# Editing a nanobody against Cmr5

The target was Cmr5 from Caldicoprobacter faecalis, a protein associated with the type III-B CRISPR RAMP module. The sequence used may represent one domain of it.

Target sequence: MYSSLESIINDVAFKIVERGVLADKGEIDNFLGVLSGDGVYAMWVYAKSKGKDEKLMNELKPVLQRIVPDKFRDGNDYESFFKEIAEDLPTLLFVKDILERILTYARYHAKAMEGSR

Starting nanobody (VHH): EVQLVESGGGLVEAGGSLRLSCVASGLTLVIRAMAWFRQVPGQEREFVSHIKWSDGSTYYADSVKGRFTISRDNAKNAMYLQMNELKPDDTAVYYCAALGPATSVTTDVESYLFWGQGTQVTVSS

Folding the sequences together gives this model.
């Protein structure tokens, strides 16, 4: 049985919170704000400024490999990847959409963990 | 997000014809190719045909070549499957599927990220 895109998105979102890659709902909201307002590359640069680029990209790897296999392979240099997708508007919009969904679900997971105990 | 909705299925006698439609909505500019798959209960989804969205290039499974014609209308974000000379073996649920950007056009069911709900085609003998 193959994993649906929705299943992969949910799993990555859960792991971002479970593994403490993004600390809480507030930090997730900051990343989502940068992504939504300034775009995919800006969010990656923001992650670098916080020292979180490697950990975040490691969690995002399975979804990127599934949705953009021609542009993202095991061992890809992240900067090269973001430069490449910036030159292809459909790819850029697709990646942005998926990352927004991941961060949105991560925010819900973080809220549920905080509220439940 | 991309949503796909199929229509045009039904009951038809062997030798007859049906035309299936699939309309895409949402973030449709991300679609690289669209495809038809079909499924008989208890079996895996079988590739039928795909069409590349940029240039209209088509490809068919051997079992339907010469009988089925895939086409598109980019203005309506629609794909069609004209099915002629239908056989009882063509009976299945037909699914519309789409490939996202940066994915090589393929017959592999696992590469297709977007799926419709399916439409039943039944060919009586």
């Amino acid at each position: 049985m193959y994993s649906s895109l929705e299943s992969i998105i949910n799993d990555v979102a859960f792991k971002i919170v479970e593994r403490g890659v993004l600390a809480d709902k507030g930090e997730i909201d900051n990343f989502l704000g940068v992504l939504s307002g300034d775009g995919v590359y800006a969010m990656w640069v923001y992650a670098k400024s916080k020292g979180k680029d490697e950990k975040l990209m490691n969690e995002l790897k399975p979804v990127l490999q599934r949705i953009v296999p021609d542009k993202f392979r095991d061992g890809n240099d992240y900067e090269s990847f973001f430069k490449e997708i910036a030159e292809d508007l459909p790819t850029l919009l697709f990646v942005k959409d998926i990352l927004e969904r991941i961060l949105t679900y991560a925010r819900y997971h973080a809220k549920a963990m905080e509220g439940s105990r | 997000e991309v949503q796909l909705v199929e229509s045009g299925g039904g009951l038809v006698e062997a030798g007859g014809s049906l035309r299936l439609s699939c309309v895409a909505s949402g973030l449709t500019l991300v679609i690289r190719a669209m495809a038809w798959f079909r499924q008989v209960p208890g079996q895996e989804r079988e590739f039928v045909s795909h069409i590349k969205w940029s240039d209209g290039s088509t490809y068919y499974a051997d079992s339907v070549k010469g009988r089925f014609t895939i086409s598109r209308d980019n203005a309506k974000n629609a794909m069609y499957l004209q099915m002629n000379e239908l056989k009882p073996d063509d009976t299945a649920v037909y699914y519309c599927a789409a490939l996202g950007p940066a994915t090589s056009v393929t017959t592999d069911v696992e590469s297709y990220l977007f799926w419709g709900q399916g439409t039943q085609v039944t060919v009586s003998s």

Numbering is sequential along each chain and follows no antibody scheme. All structures and outcomes were computed, so they are predictions and not measured affinities.

The target site included a helical surface bearing Pro90, Thr91, Leu93, Phe94, Asp97 and Arg101, the stretch from Gln65 to Lys71, which passes from helix into loop, and residues near the N-terminus. The binder's CDR1 lay against the helical surface, while its CDR3 spanned that surface and the loop. Each trial was compared with the parent sequence, the best design up to that point.

## Trial 1: isoleucine at 27, 30 and 104, leucine at 114

The binder received isoleucine in place of Leu27, Val30 and Ser104, and leucine in place of Phe114. Leu27 had rested against target Asp97, Val30 and Phe114 had touched target Phe94, and Ser104 had hydrogen-bonded to target Asp70.

Computed binding went down sharply, and no reliable pose emerged. Losing the serine hydroxyl may have contributed, but the four edits could not be separated. The starting sequence was retained.

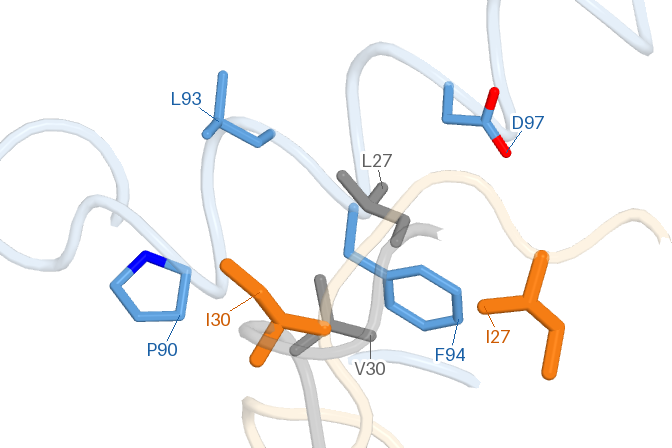
Isoleucine in place of binder Val30 and Leu27 near target Pro90, Leu93, Phe94 and Asp97, with old side chains gray, new ones orange and target residues blue. Only one of the repeated predictions is pictured each time, with dashes for its possible hydrogen bonds; some don't hold up in repeat predictions, and the text doesn't count them.

## Trial 2: arginine at 102

This trial put arginine in place of Ala102 in CDR3. The alanine had lain against target Val68 and formed a backbone-to-backbone hydrogen bond with target Asp70.

The variant was far inferior by the score and was dropped. Its placement was uncertain. A backbone pairing holds the chains close, which probably left little room for a long, charged side chain.

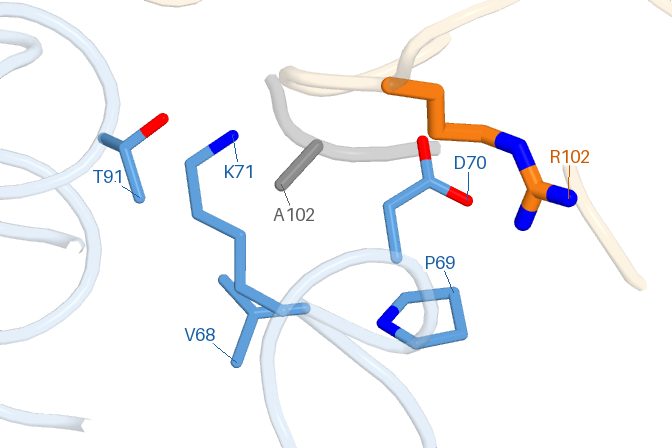
Arginine in place of binder Ala102, with target Val68, Pro69, Asp70, Lys71 and Thr91.

## Trial 3: tryptophan at 111

The edit was tryptophan in place of Ser111, a CDR3 residue with no consistent target contact.

The modelled interface improved, and the variant became the parent sequence. Trp111 lay against target Arg66 and Pro69. Its broad indole ring, well suited to a proline ring and an arginine side chain, probably covered surface that serine could not reach.

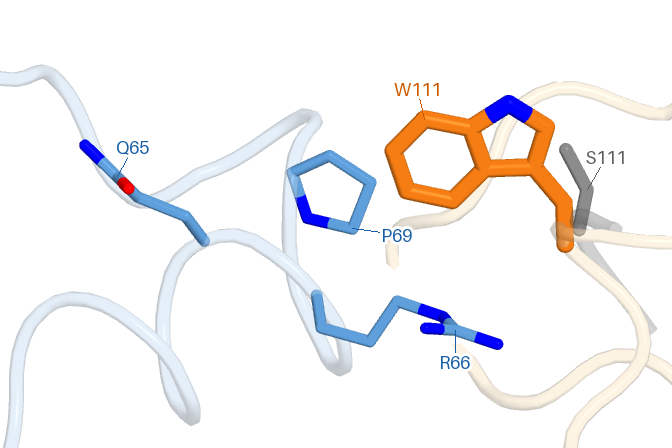
Tryptophan in place of binder Ser111, with target Gln65, Arg66 and Pro69.

## Trial 4: valine at 29

The binder was given valine in place of Leu29, which had reached from CDR1 to target Pro90.

Computed binding went down, and leucine was kept. Val29 met target Phe94 instead, and its neighbours shifted. Binder Val30 moved from target Phe94 to Pro90, binder Ala102 gained target Thr91, and binder Leu27 lost target Leu93 and Asp97. The shorter, branched residue appeared to reseat CDR1 less favorably.

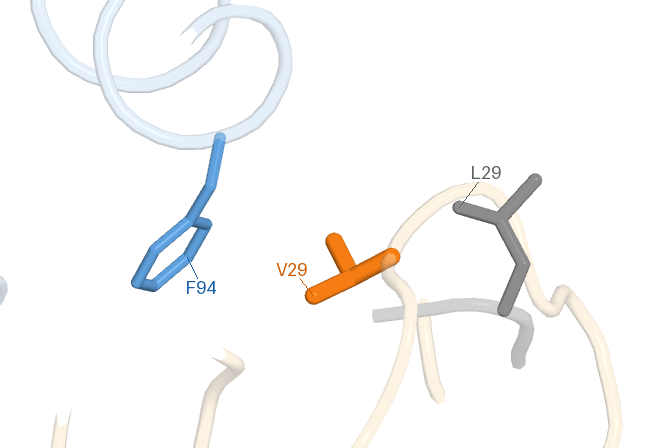
Valine in place of binder Leu29 beside target Phe94, with the earlier binder superimposed on the new pose.

## Trial 5: leucine at 101

Here the edit was leucine in place of Pro101. This CDR3 proline had nestled against target Pro90, Thr91 and Phe94.

The modelled interface deteriorated severely, leaving no dependable pose, and the edit was discarded. Nonpolar character alone was evidently insufficient. Proline's compact ring and its restraint on the backbone may both have mattered.

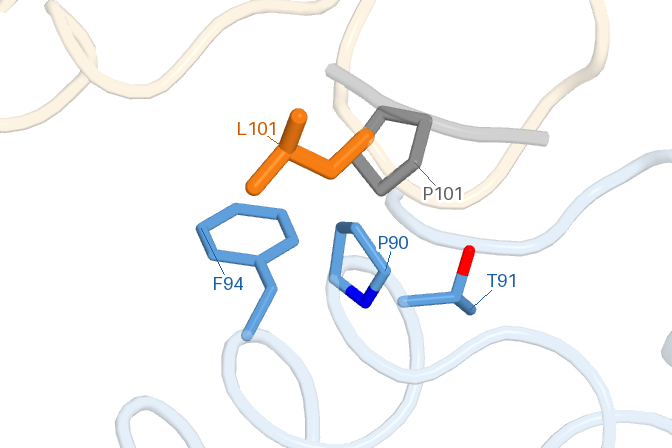
Leucine in place of binder Pro101, with target Pro90, Thr91 and Phe94.

## Trial 6: serine at 29

This variant carried serine in place of Leu29, the CDR1 residue in contact with target Pro90.

It was inferior by the score, so the parent sequence stood. Ser29 only grazed target Pro90 and Leu93. Together with the valine result, this suggested that the position benefited from leucine's nonpolar reach.

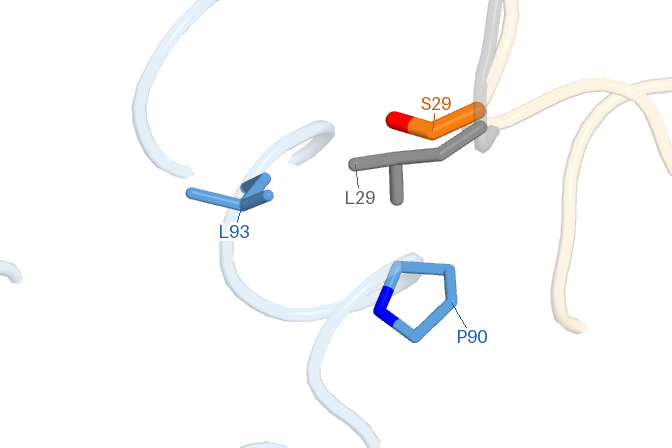
Serine in place of binder Leu29, with target Pro90 and Leu93.

## Trial 7: glutamate at 103

The trial tested glutamate in place of Thr103, which had leaned from CDR3 on target Pro69.

Computed binding went down steeply, and threonine stayed. The variant could not be placed with confidence. A longer, negatively charged side chain was plausibly a poor match for a proline next to the acidic target Asp70.

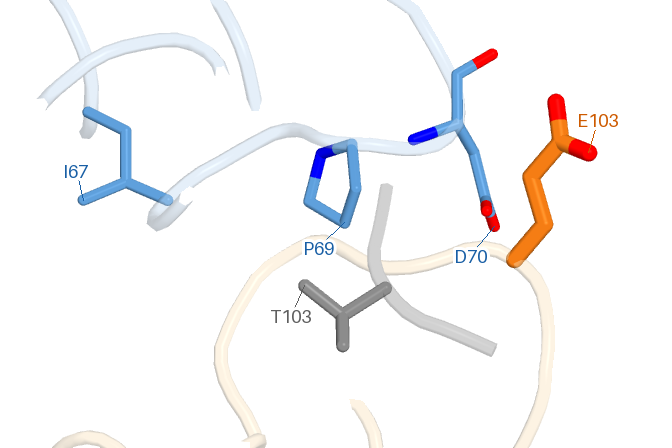
Glutamate in place of binder Thr103, overlaid on the earlier pose with target Ile67, Pro69 and Asp70.

## Trial 8: isoleucine at 30

The binder received isoleucine in place of Val30, a CDR1 contact with target Phe94.

The variant was superior by the score and became the parent sequence. Ile30 kept target Phe94 and also reached Pro90, so the extra carbon probably filled the nonpolar patch more fully. The same edit had been part of trial 1, whose decline therefore likely arose from the other edits or their combination.

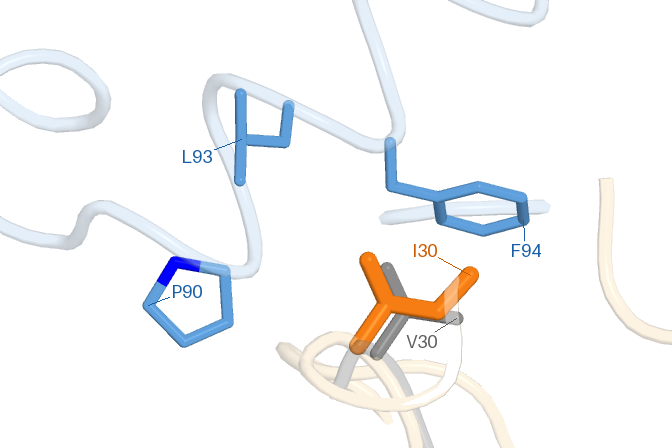
Isoleucine in place of binder Val30, with target Pro90, Leu93 and Phe94.

## Trial 9: lysine at 27 and 114, tyrosine at 101, arginine at 104

This trial combined lysine in place of Leu27 and Phe114, tyrosine in place of Pro101, and arginine in place of Ser104. On the target, Leu27 had touched Leu93 and Asp97, and Phe114 had touched Phe94. Pro101 had met target Pro90, Thr91 and Phe94, while Ser104 had hydrogen-bonded to target Asp70.

The modelled interface deteriorated greatly, with no trustworthy pose, and none of the edits was kept. Losing the proline or putting charges against nonpolar surface could each have been responsible.

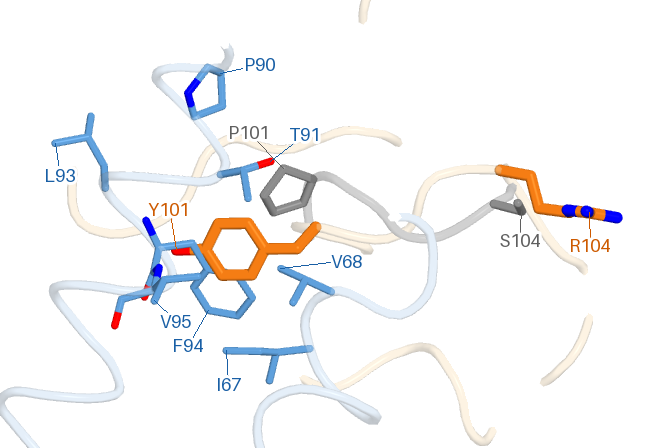
Tyrosine in place of binder Pro101 and arginine in place of Ser104, overlaid on the earlier pose with target Val68, Pro90, Thr91 and Phe94.

## Trial 10: histidine at 32, glycine at 102, leucine at 103, phenylalanine at 112

The edits were histidine in place of Arg32, glycine in place of Ala102, leucine in place of Thr103, and phenylalanine in place of Tyr112. Arg32 had formed a salt bridge with target Asp70. Ala102 had paired with that residue's backbone and touched target Val68 and Lys71. Thr103 had rested on target Pro69, and Tyr112 had brushed target Arg66.

By the score this set was far inferior, and it was abandoned. The pose was unresolved. Three of the edits altered contacts with the same target loop, a possible cause, though none was isolated.

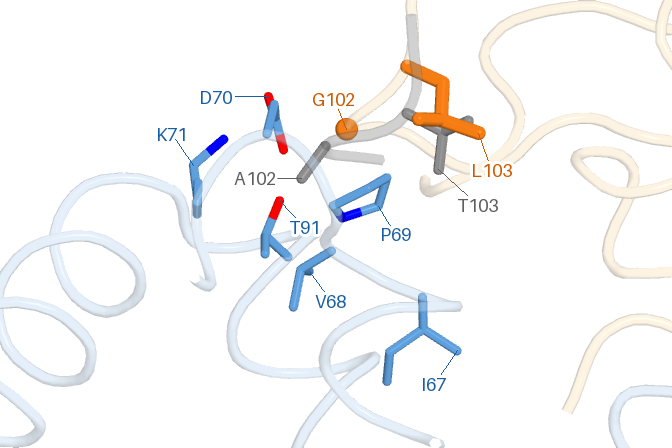
Glycine in place of binder Ala102 and leucine in place of Thr103, with target Val68, Pro69, Asp70 and Lys71.

## Trial 11: lysine at 32, arginine at 53, isoleucine at 110, methionine at 114

The binder received lysine in place of Arg32, arginine in place of Trp53, isoleucine in place of Glu110, and methionine in place of Phe114. Arg32 had made the salt bridge to target Asp70, and Trp53 in CDR2 had no regular contact. Glu110 had touched target Tyr2 and made a backbone hydrogen bond with target Arg66. Phe114 had lain on target Phe94.

Computed binding went up, and all four edits entered the parent sequence. Lys32 and Arg53 had no lasting contacts, Ile110 retained only the backbone bond, and Met114 scarcely reached target Phe94. Elsewhere, binder Glu1 gained a backbone hydrogen bond with target Asp97 and contact with Arg101. Binder Ile30 exchanged target Pro90 for Leu93, and binder Leu113 lost target Phe94. These contacts did not clearly explain the gain, and no single edit could be credited, but the Arg32 salt bridge was dispensable in this combination.

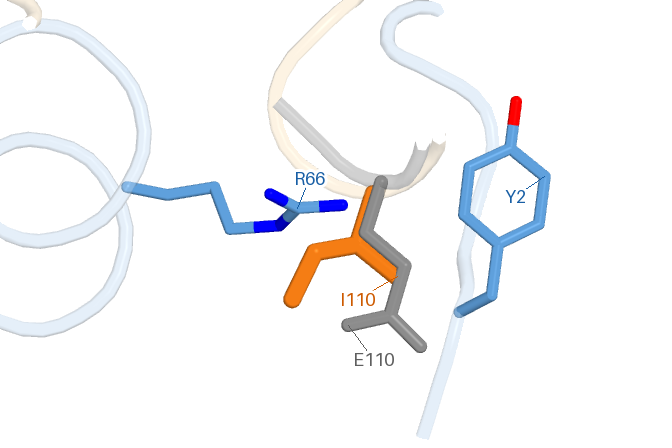
Isoleucine in place of binder Glu110, with target Tyr2 and Arg66.

## Trial 12: arginine at 102

Arginine in place of Ala102 was tested on the updated parent sequence. The alanine had still touched target Val68 and Lys71 and paired with the backbone of target Asp70.

The modelled interface deteriorated drastically, and alanine was kept. As in trial 2, no credible pose was found, consistent with a space too tight for arginine in either background.

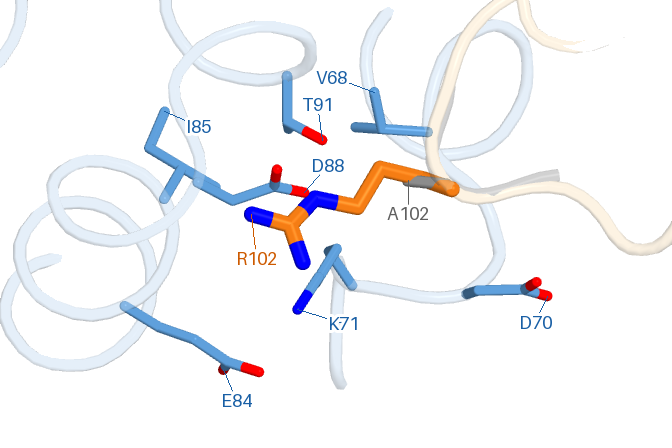
Arginine in place of binder Ala102, overlaid on the earlier pose with target Val68, Asp70, Lys71, Glu84, Asp88 and Thr91.

## Trial 13: glutamine at 101

The edit was glutamine in place of Pro101, the residue seated against target Pro90, Thr91 and Phe94.

Computed binding went far down, the pose became uncertain, and the edit was set aside. Since polar glutamine fared much as nonpolar leucine had, the position seemed to depend on proline's shape or rigidity.

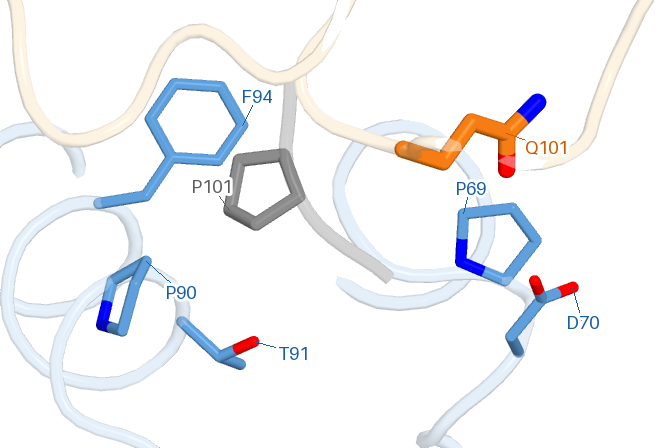
Glutamine in place of binder Pro101, overlaid on the earlier pose with target Pro90, Thr91 and Phe94.

## Trial 14: phenylalanine at 27 and 30, asparagine at 100, leucine at 102

This variant had phenylalanine in place of Leu27 and Ile30, asparagine in place of Gly100, and leucine in place of Ala102. Leu27 had touched target Leu93 and Asp97, Ile30 had touched target Leu93 and Phe94, and Gly100 had skimmed target Phe94. Ala102 had held the target loop at Val68, Asp70 and Lys71.

The result was far inferior by the score and was not carried forward. No firm pose was obtained. Every edit added bulk, so crowding was plausible, although it could not be traced to one position.

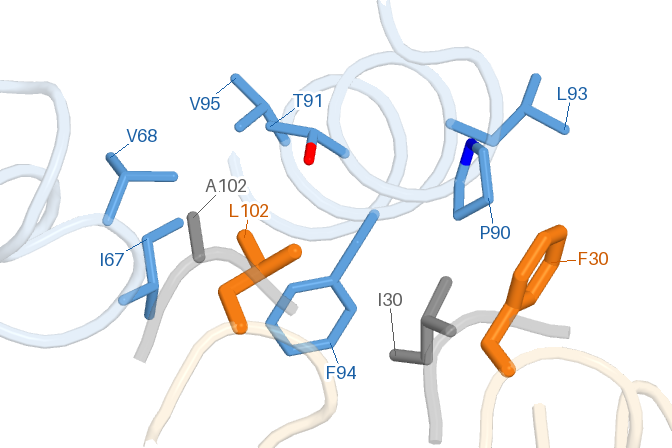
Leucine in place of binder Ala102 and phenylalanine in place of Ile30, with target Val68, Pro90, Leu93 and Phe94.

## Trial 15: arginine at 112

The trial put arginine in place of Tyr112, a CDR3 residue that had no persistent target contact in the parent sequence.

The modelled interface deteriorated heavily, with no reliable placement, and tyrosine remained. Target contacts did not explain this. The aromatic ring may have supported the fold of CDR3 itself.

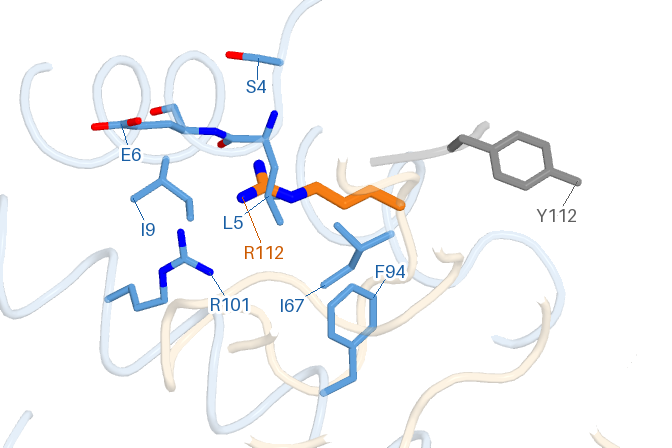
Arginine in place of binder Tyr112, overlaid on the earlier pose with target Leu5, Glu6, Ile67 and Phe94.

## Trial 16: alanine at 113

The binder was given alanine in place of Leu113, which had extended from CDR3 to target Leu5, Arg66 and Ile67.

Computed binding went down, and leucine was retained. Ala113 made only glancing contact with target Leu5 and Phe94. Binder Leu29 gained target Pro90 and Leu93, and binder Ile30 moved from target Leu93 to Pro90. These shifts apparently did not make up for the nonpolar packing lost with leucine.

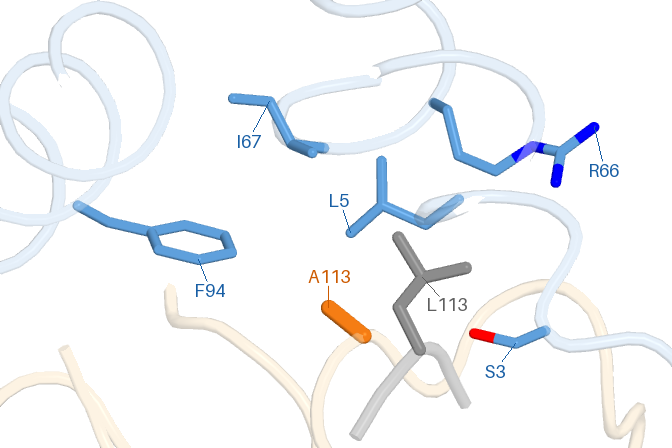
Alanine in place of binder Leu113, with target Leu5, Arg66, Ile67 and Phe94.

## The resulting design

The best design came from trial 11. It differed from the start at Ile30, Lys32, Arg53, Ile110, Trp111 and Met114. It was far superior to the start by the score, and its interface was predicted with confidence.

Final sequence: EVQLVESGGGLVEAGGSLRLSCVASGLTLIIKAMAWFRQVPGQEREFVSHIKRSDGSTYYADSVKGRFTISRDNAKNAMYLQMNELKPDDTAVYYCAALGPATSVTTDVIWYLMWGQGTQVTVSS

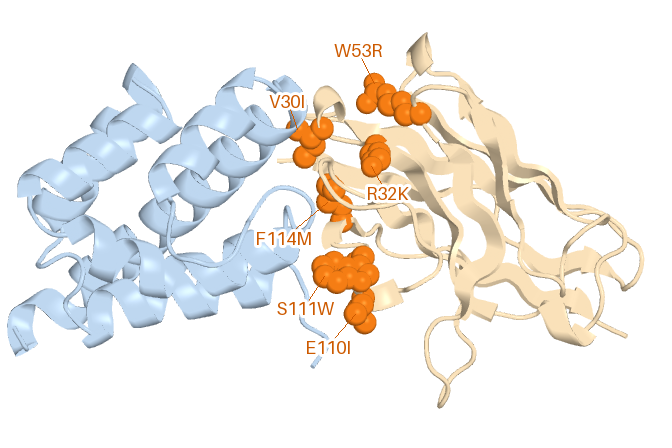
The final complex, with the target pale blue, the binder pale orange and side chains that differ from the start as orange spheres.

## What the predictions favored at this site

Against the target's helical patch from Pro90 to Asp97, the predictions favored aliphatic CDR1 residues (Leu27, Leu29 and Ile30) together with Pro101 from CDR3. Along the target loop from Val68 to Lys71, they favored the compact binder residues Ala102, Thr103 and Ser104, which supplied close packing and hydrogen bonds to target Asp70. Ser104 and Leu27, however, were never changed alone.

Larger binder side chains were favored around target Arg66: aromatic Trp111 over Arg66 and Pro69, and aliphatic Leu113 against Leu5, Arg66 and Ile67. Further polar contacts linked the backbone of binder Ile110 to target Arg66, binder Trp115 to target Tyr2, and binder Glu1 to target Asp97 and, by a salt bridge, Arg101.

The predictions argued against shortening binder Leu29 or Leu113, replacing Pro101, putting a long, charged residue at 102 or 103, and exchanging Tyr112 for arginine despite its lack of steady target contact.